# Reshaping a nanobody against an SH3 domain-binding glutamic acid-rich-like protein

The starting design was a nanobody of 118 residues that sat across two helical stretches of its target, SH3 domain-binding glutamic acid-rich-like protein 3. Every structure and binding effect described here was inferred by computation, and none was measured.

Target sequence: MVIKFYFSSITSNLGIKKHQQRIEMILSSKKYEYESIDIAHDETAKERMRELMGDPKGLPPQLCNDDTYLGGFEEFQDAVDDEKLEAFLKI

Starting nanobody: QVKLEESGGGLVQAGGSLRLSCAASGSTFSIRYIGWFRQAPGKEREFVADISRSGKRTYYADSVKGRFTIYRDNYKNTVYLQMNSLKPEDTAVYYCNAEVYREEPEYWGQGTQVTVSS

Predicted starting complex, target first:
């Protein structure tokens, strides 16, 4: 089981940039094992993210555990704030 | 609606200290996190620090960890950024930012200039 963090290294949206940084800081500080998947200039990765979300217009950041869609920033931060992050990540 | 008003910017020598303030008003109960971004000339706006509504969670960019401290006074609905050991690289316009539950867009202040001379 591998946590997959879909993000874009190229974005002009300050909100998306902030949310991606927050997720990475939290995952790293907790020392969880995860794979970062940059969808910038990678159409296959972007399509995979959107397929898992079931949303052809989905935007990063998004989290999956293997092929199971977990949620985006709002759901992640809710889990952090409720002290239920490991349950949200299914680890 | 949330309104954010920054203050406390100015000119300071390298190694010095400065404290920024951000007063929040309006629908402040909807704020999840409030904090600071900064933008230097010719660069993208970057995250500096923020603090949760309860004050229990803080996050800092690596470039400011150990030098900057964010804290809040819930009585005054004001968030402070204590900036110590300032470097010329910290020179930027500092913007207060509020992240609200389930809302896009986020809220921004007008910015306050911090200039660190060598």

Numbering runs sequentially along each chain and follows no antibody scheme. One stretch of the target offered basic K17, K18 and R22 alongside greasy L14, M25 and I26. The nanobody met it with framework residues F37, E44, R45, F47 and W108, the acidic loop residues D50, E99 and E106, and the ring of Y59. The other stretch, from the target's F73 to D81, was rich in acids and faced the nanobody's R32, Y33, R57 and R102.

Each mutant was built on the best design up to that point, called the parent, and compared with it.

## CDR2 and CDR1 across the helices

Y59->W, in CDR2, was predicted to be harmful. The tyrosine had rested against the target's R22, M25 and I26, and with tryptophan the complex could not be modelled reliably. The larger ring may have been too bulky for that surface.

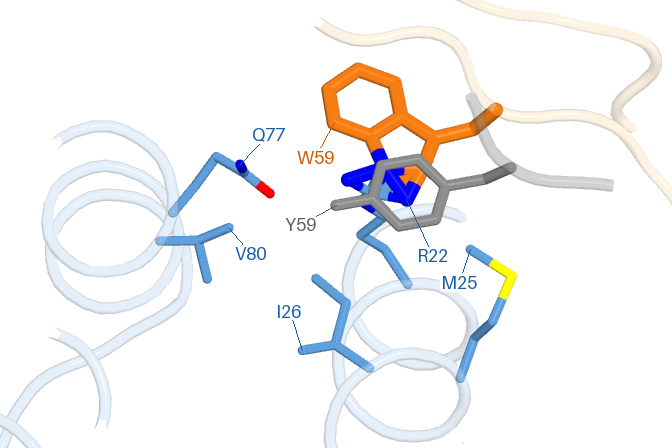
Y59->W beside target R22, M25 and I26, with the old side chain in gray, the new one in orange and target residues in blue. In every panel, a dashed line is a polar contact in that particular model; a bond that most other predictions lack is treated as absent in the text.

With Y59->D, predicted affinity fell sharply, and no dependable binding mode emerged. Aspartate could in principle pair with the target's R22, but it offers little to M25 and I26. Covering those nonpolar side chains probably mattered more than matching the charge.

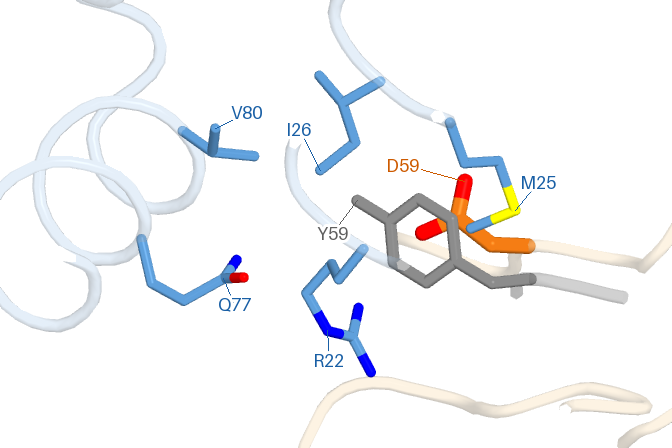
Y59->D with target R22, M25 and I26.

F29->S, in CDR1, was predicted to be beneficial, and this mutant became the parent. Neither side chain touched the target consistently. Elsewhere, the nanobody's F47 moved from the target's M25 to K18, and E99 gained a hydrogen bond to H19. Its Y33 lost touch with R22, and N97 lost a hydrogen bond to K18. The effect seemed indirect, and these shifts did not clearly explain it.

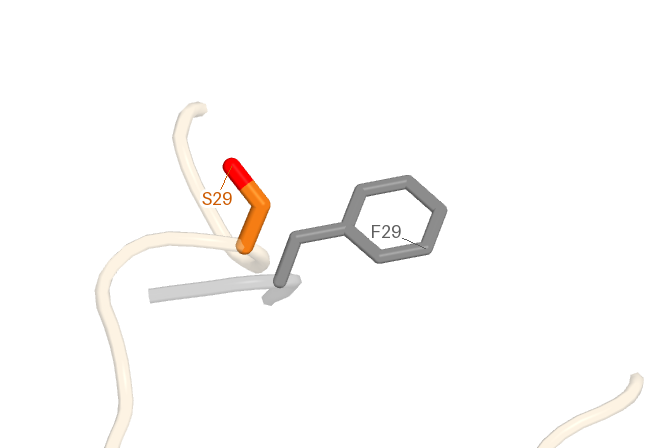
F29->S, with no target residue near enough to be drawn.

The CDR2 change R57->L was predicted to be highly damaging. Arginine had lain against the target's V80 and D81, hydrogen-bonded to the V80 backbone and formed salt bridges with D81 and E83. Leucine can supply only the nonpolar part of that, which may be why the mutant had no trustworthy placement.

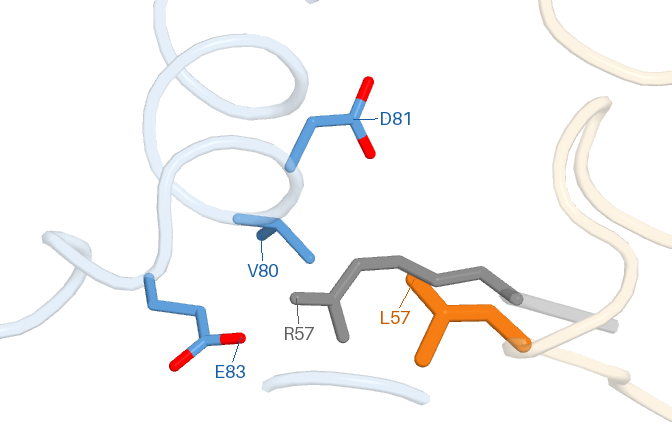
R57->L near target V80, D81 and E83.

Predicted affinity was also far lower for Y59->H, whose position on the target was uncertain. Histidine kept a flat ring, but a smaller and more polar one, presumably a poor substitute for tyrosine against the target's R22, M25 and I26.

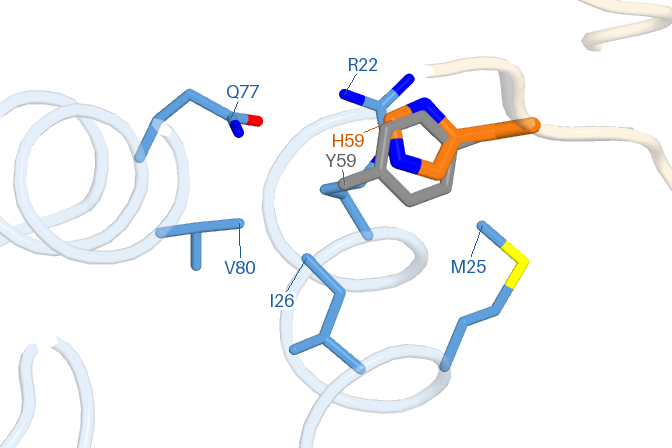
Y59->H laid onto the earlier design's pose, with target R22, M25 and I26.

D50->E, in CDR2, was predicted to be strongly deleterious. In the parent, the aspartate bridged the target's K18 and R22, while the mutant gave no reliable complex. Glutamate carries the same charge one carbon farther out, so the result suggested that the acid's reach mattered too.

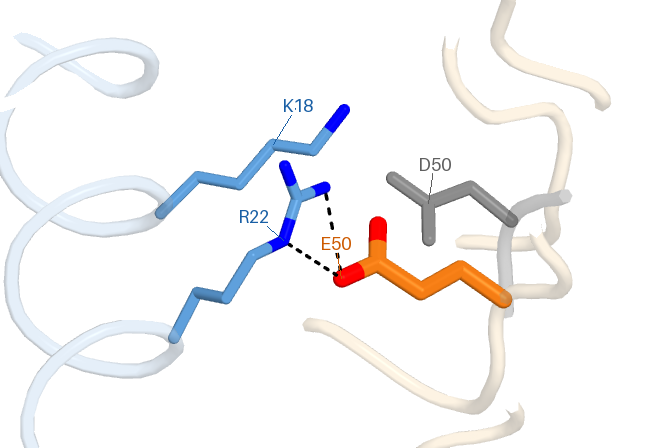
D50->E next to target K18 and R22.

A mutant combining R32->N, R57->L and E99->N showed a large decrease in predicted affinity and could not be placed with confidence. The nanobody's R32 had paired with the target's D78 and D81, its R57 with D81 and E83, and its E99 with K18. All these charges vanished together. Since R57->L had been very harmful in the predictions by itself, the cost of the asparagines remained unknown.

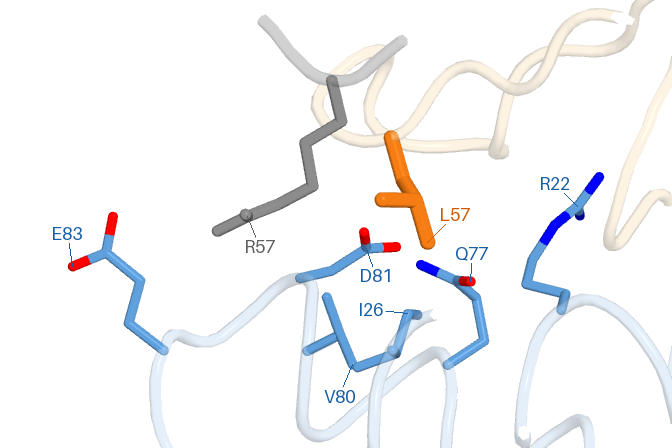
R57->L in the combined mutant, with target residues including V80, D81 and E83.

Y59->W, now on the parent carrying S29, was predicted to be very harmful. The tyrosine's contacts with the target's R22, M25 and I26 again gave way to an uncertain model, so the CDR1 change had apparently made no room for the bigger ring.

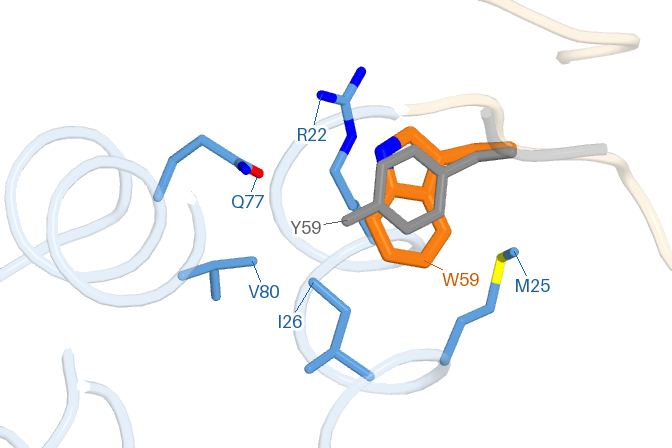
Y59->W in the S29 background, with target R22, M25 and I26.

## Around the target's Q77, K18 and R22

Predicted affinity increased with R32->W in CDR1, and the change was kept. Arginine had touched the target's Q77 and formed salt bridges with D78 and D81, whereas tryptophan lay across F73, E74 and Q77. The nanobody's Y59 gained a hydrogen bond to Q77 and its R102 a salt bridge to E74, while R57 lost its link to E83. Exposed salt bridges compete with water, and a broad ring covering this helix may have been worth more.

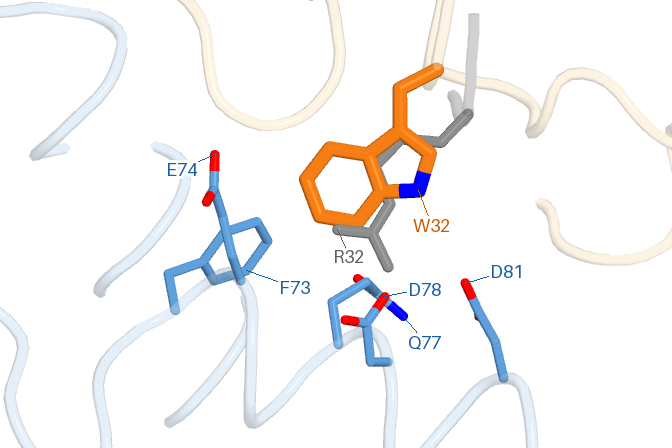
R32->W among target F73, E74, Q77, D78 and D81.

D50->I was predicted to be severely damaging, with no dependable model of the complex. Isoleucine cannot replace the aspartate's salt bridges to the target's K18 and R22, and it would probably leave those charges facing a greasy side chain.

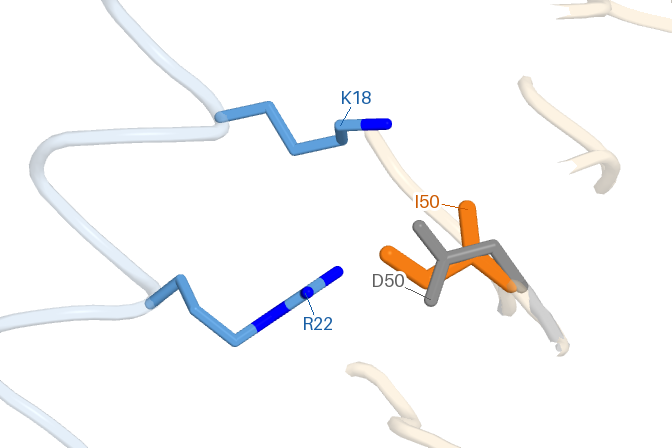
D50->I laid onto the earlier design's pose, with target K18 and R22.

Y33->F, in CDR1, was predicted to be advantageous and joined S29 and W32 in the parent. Removing the hydroxyl ended hydrogen bonds to the target's Q77 and D81, but the ring still leaned on Q77. Those bonds may not have repaid the cost of stripping water from the hydroxyl, though the contacts alone did not account for the gain.

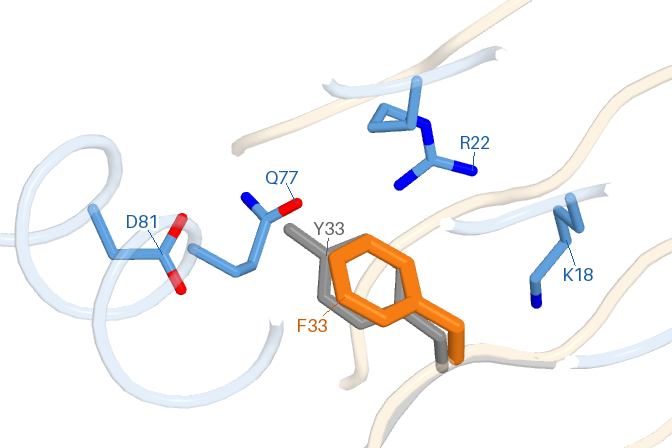
Y33->F with target K18, R22, Q77 and D81.

## CDR3, CDR2 and the charged patches

For R102->G, in CDR3, predicted affinity was much lower. Arginine had touched the target's E74 and paired with E75, while glycine made only a backbone hydrogen bond to E74. The nanobody's E106 gained a hydrogen bond to the target's G15 backbone, and its R57 lost side-chain packing against V80. In this parent, R102 was CDR3's only positive charge, which could explain the cost of removing it beside an acidic patch.

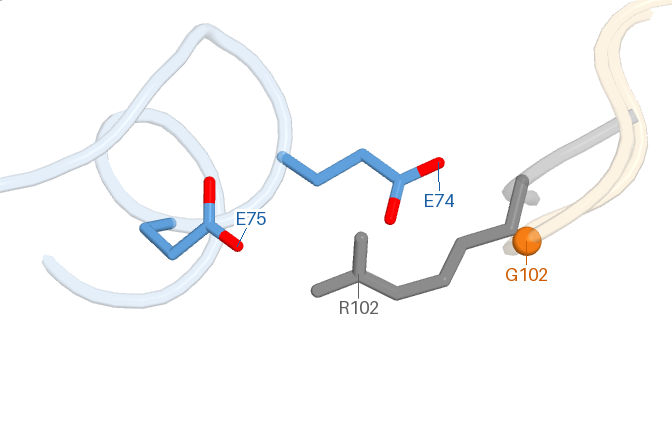
R102->G beside target E74 and E75.

Together, R57->K, Y59->P and R102->I were predicted to be highly deleterious, and the binding mode became uncertain. Lysine kept the charge facing the target's D81 but lacked arginine's broad hydrogen-bonding tip. Proline removed the aromatic ring from R22, M25 and I26 and could have strained the backbone, while isoleucine removed the partner of E75. No single change could be assigned the blame.

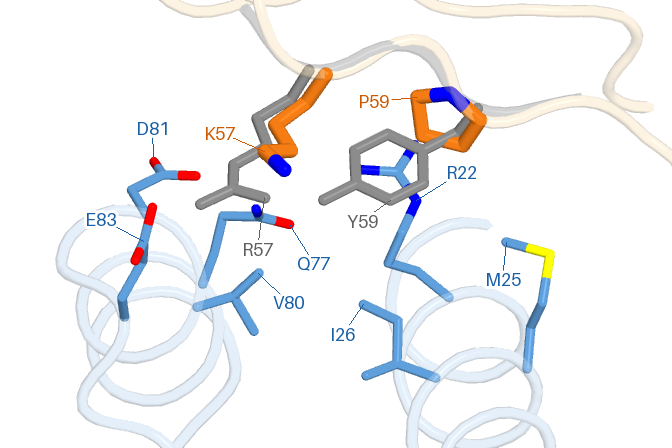
R57->K and Y59->P laid onto the earlier design's pose, with target residues including R22, M25, I26, V80 and D81.

D50->H brought a steep decrease in predicted affinity and no reliable complex. Histidine is bulkier than aspartate and offers no negative charge to the target's K18 and R22. Alongside the glutamate and isoleucine results, this pointed to a site needing a short, acidic side chain.

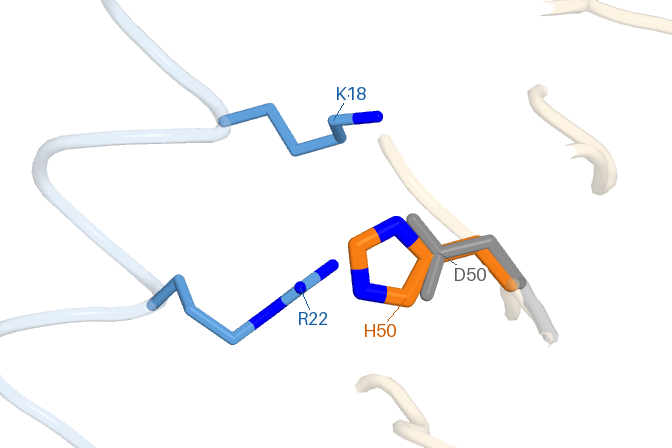
D50->H laid onto the earlier design's pose, with target K18 and R22.

The CDR3 change Y101->N was predicted to be very harmful. In this parent, the tyrosine lay against the target's D78 and hydrogen-bonded to it, but the mutant's placement was unreliable. Asparagine can also donate hydrogen bonds, so its shorter reach was a plausible cause.

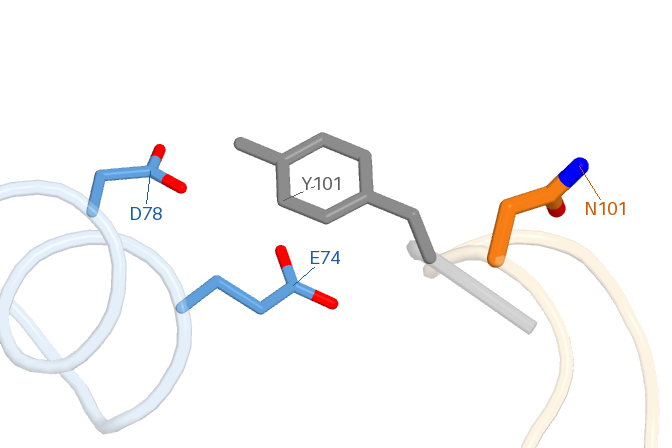
Y101->N near target E74 and D78.

The combination of T28->I in CDR1, R53->S in CDR2 and Y101->R was predicted to be helpful, and all three were carried forward. Positions 28 and 53 had no lasting contact with the target before or after. R101 replaced the tyrosine's contacts with salt bridges to the target's E74 and D78, while the nanobody's R102 let go of E75. A long, positive side chain suits these acids, but no mutant separated its contribution from the others.

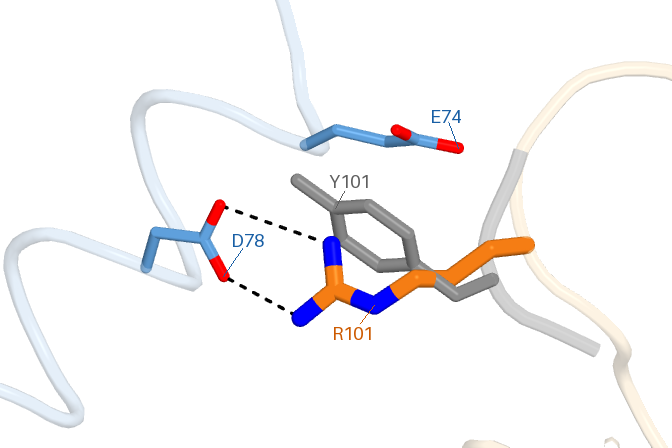
Y101->R with target E74 and D78.

Predicted affinity decreased with Y59->F. The ring still covered the target's R22, M25 and I26, but the hydrogen bond to Q77 was gone. The nanobody's R57 also lost a hydrogen bond to the target's D81 backbone, while its F37 gained contact with L14. Unlike the hydroxyl at position 33, this one appeared to earn its place.

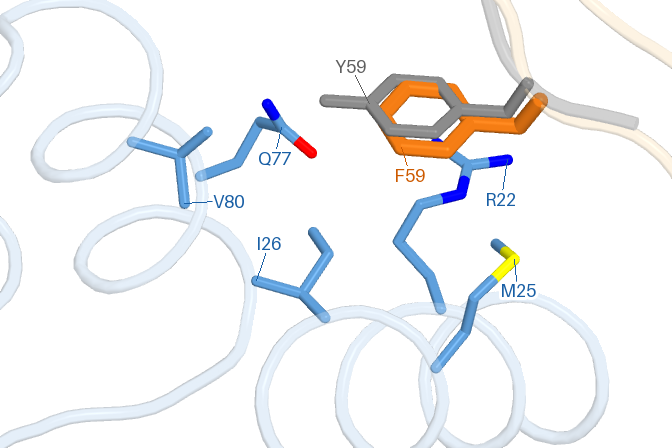
Y59->F with target R22, M25, I26 and Q77.

A mutant carrying I28->T, S54->N in CDR2 and R102->G was predicted to be roughly neutral, so the parent stayed. Positions 28 and 54 made no consistent contact in either form. Glycine gave up the salt bridge to the target's E74 but kept the backbone hydrogen bond. The same change had been very costly in the earlier prediction, and R101 may now have supplied the needed charge, although other differences between the mutants left this unproven.

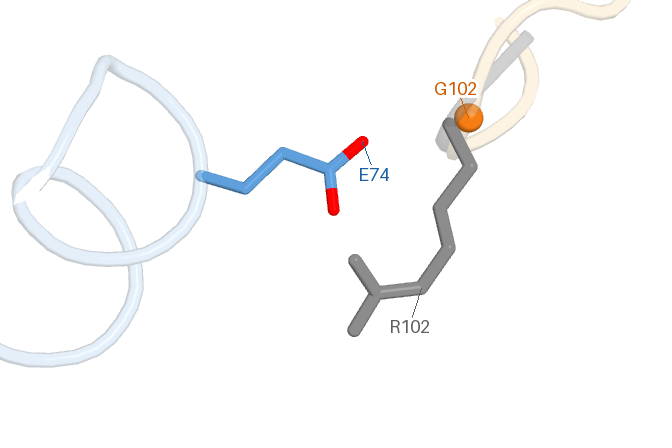
R102->G in the combined mutant, beside target E74.

## The interface as a whole

The best design carried T28->I, F29->S, R32->W, Y33->F, R53->S and Y101->R. Its predicted affinity was far higher than that of the starting nanobody, and its interface was modelled with confidence.

Final nanobody: QVKLEESGGGLVQAGGSLRLSCAASGSISSIWFIGWFRQAPGKEREFVADISSSGKRTYYADSVKGRFTIYRDNYKNTVYLQMNSLKPEDTAVYYCNAEVRREEPEYWGQGTQVTVSS

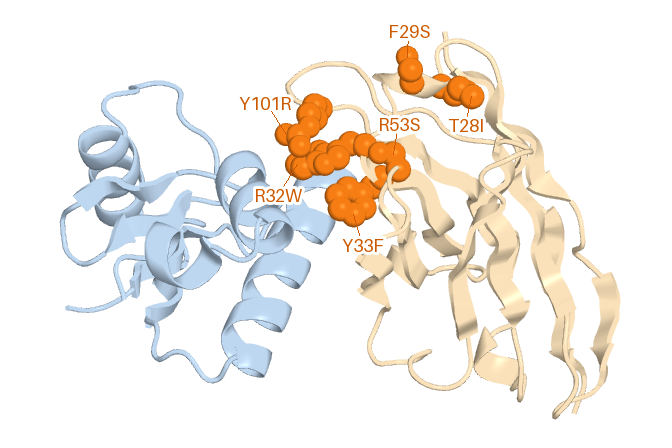
The final complex, with the target in pale blue, the nanobody in pale orange and side chains differing from the start as orange spheres.

On the target's basic stretch, the predictions favored a short acid at binder position 50, between K18 and R22. They favored tyrosine at 59, with its ring over R22, M25 and I26 and a hydrogen bond to Q77. The binder's E99 and framework residues F37, E44, R45, F47 and W108 completed this side, though none was tested alone.

On the acidic stretch, the predictions favored aromatic rings near the target's F73 and Q77, with tryptophan at binder position 32 and phenylalanine at 33. Positive charge suited the flanks: arginine at 57 for the target's V80 and D81, and an arginine in CDR3 for the acids around E74 and D78. The predictions argued against lengthening or neutralizing D50, replacing Y59, making position 57 nonpolar, putting a short side chain at 101, or removing R102 without another positive charge beside it.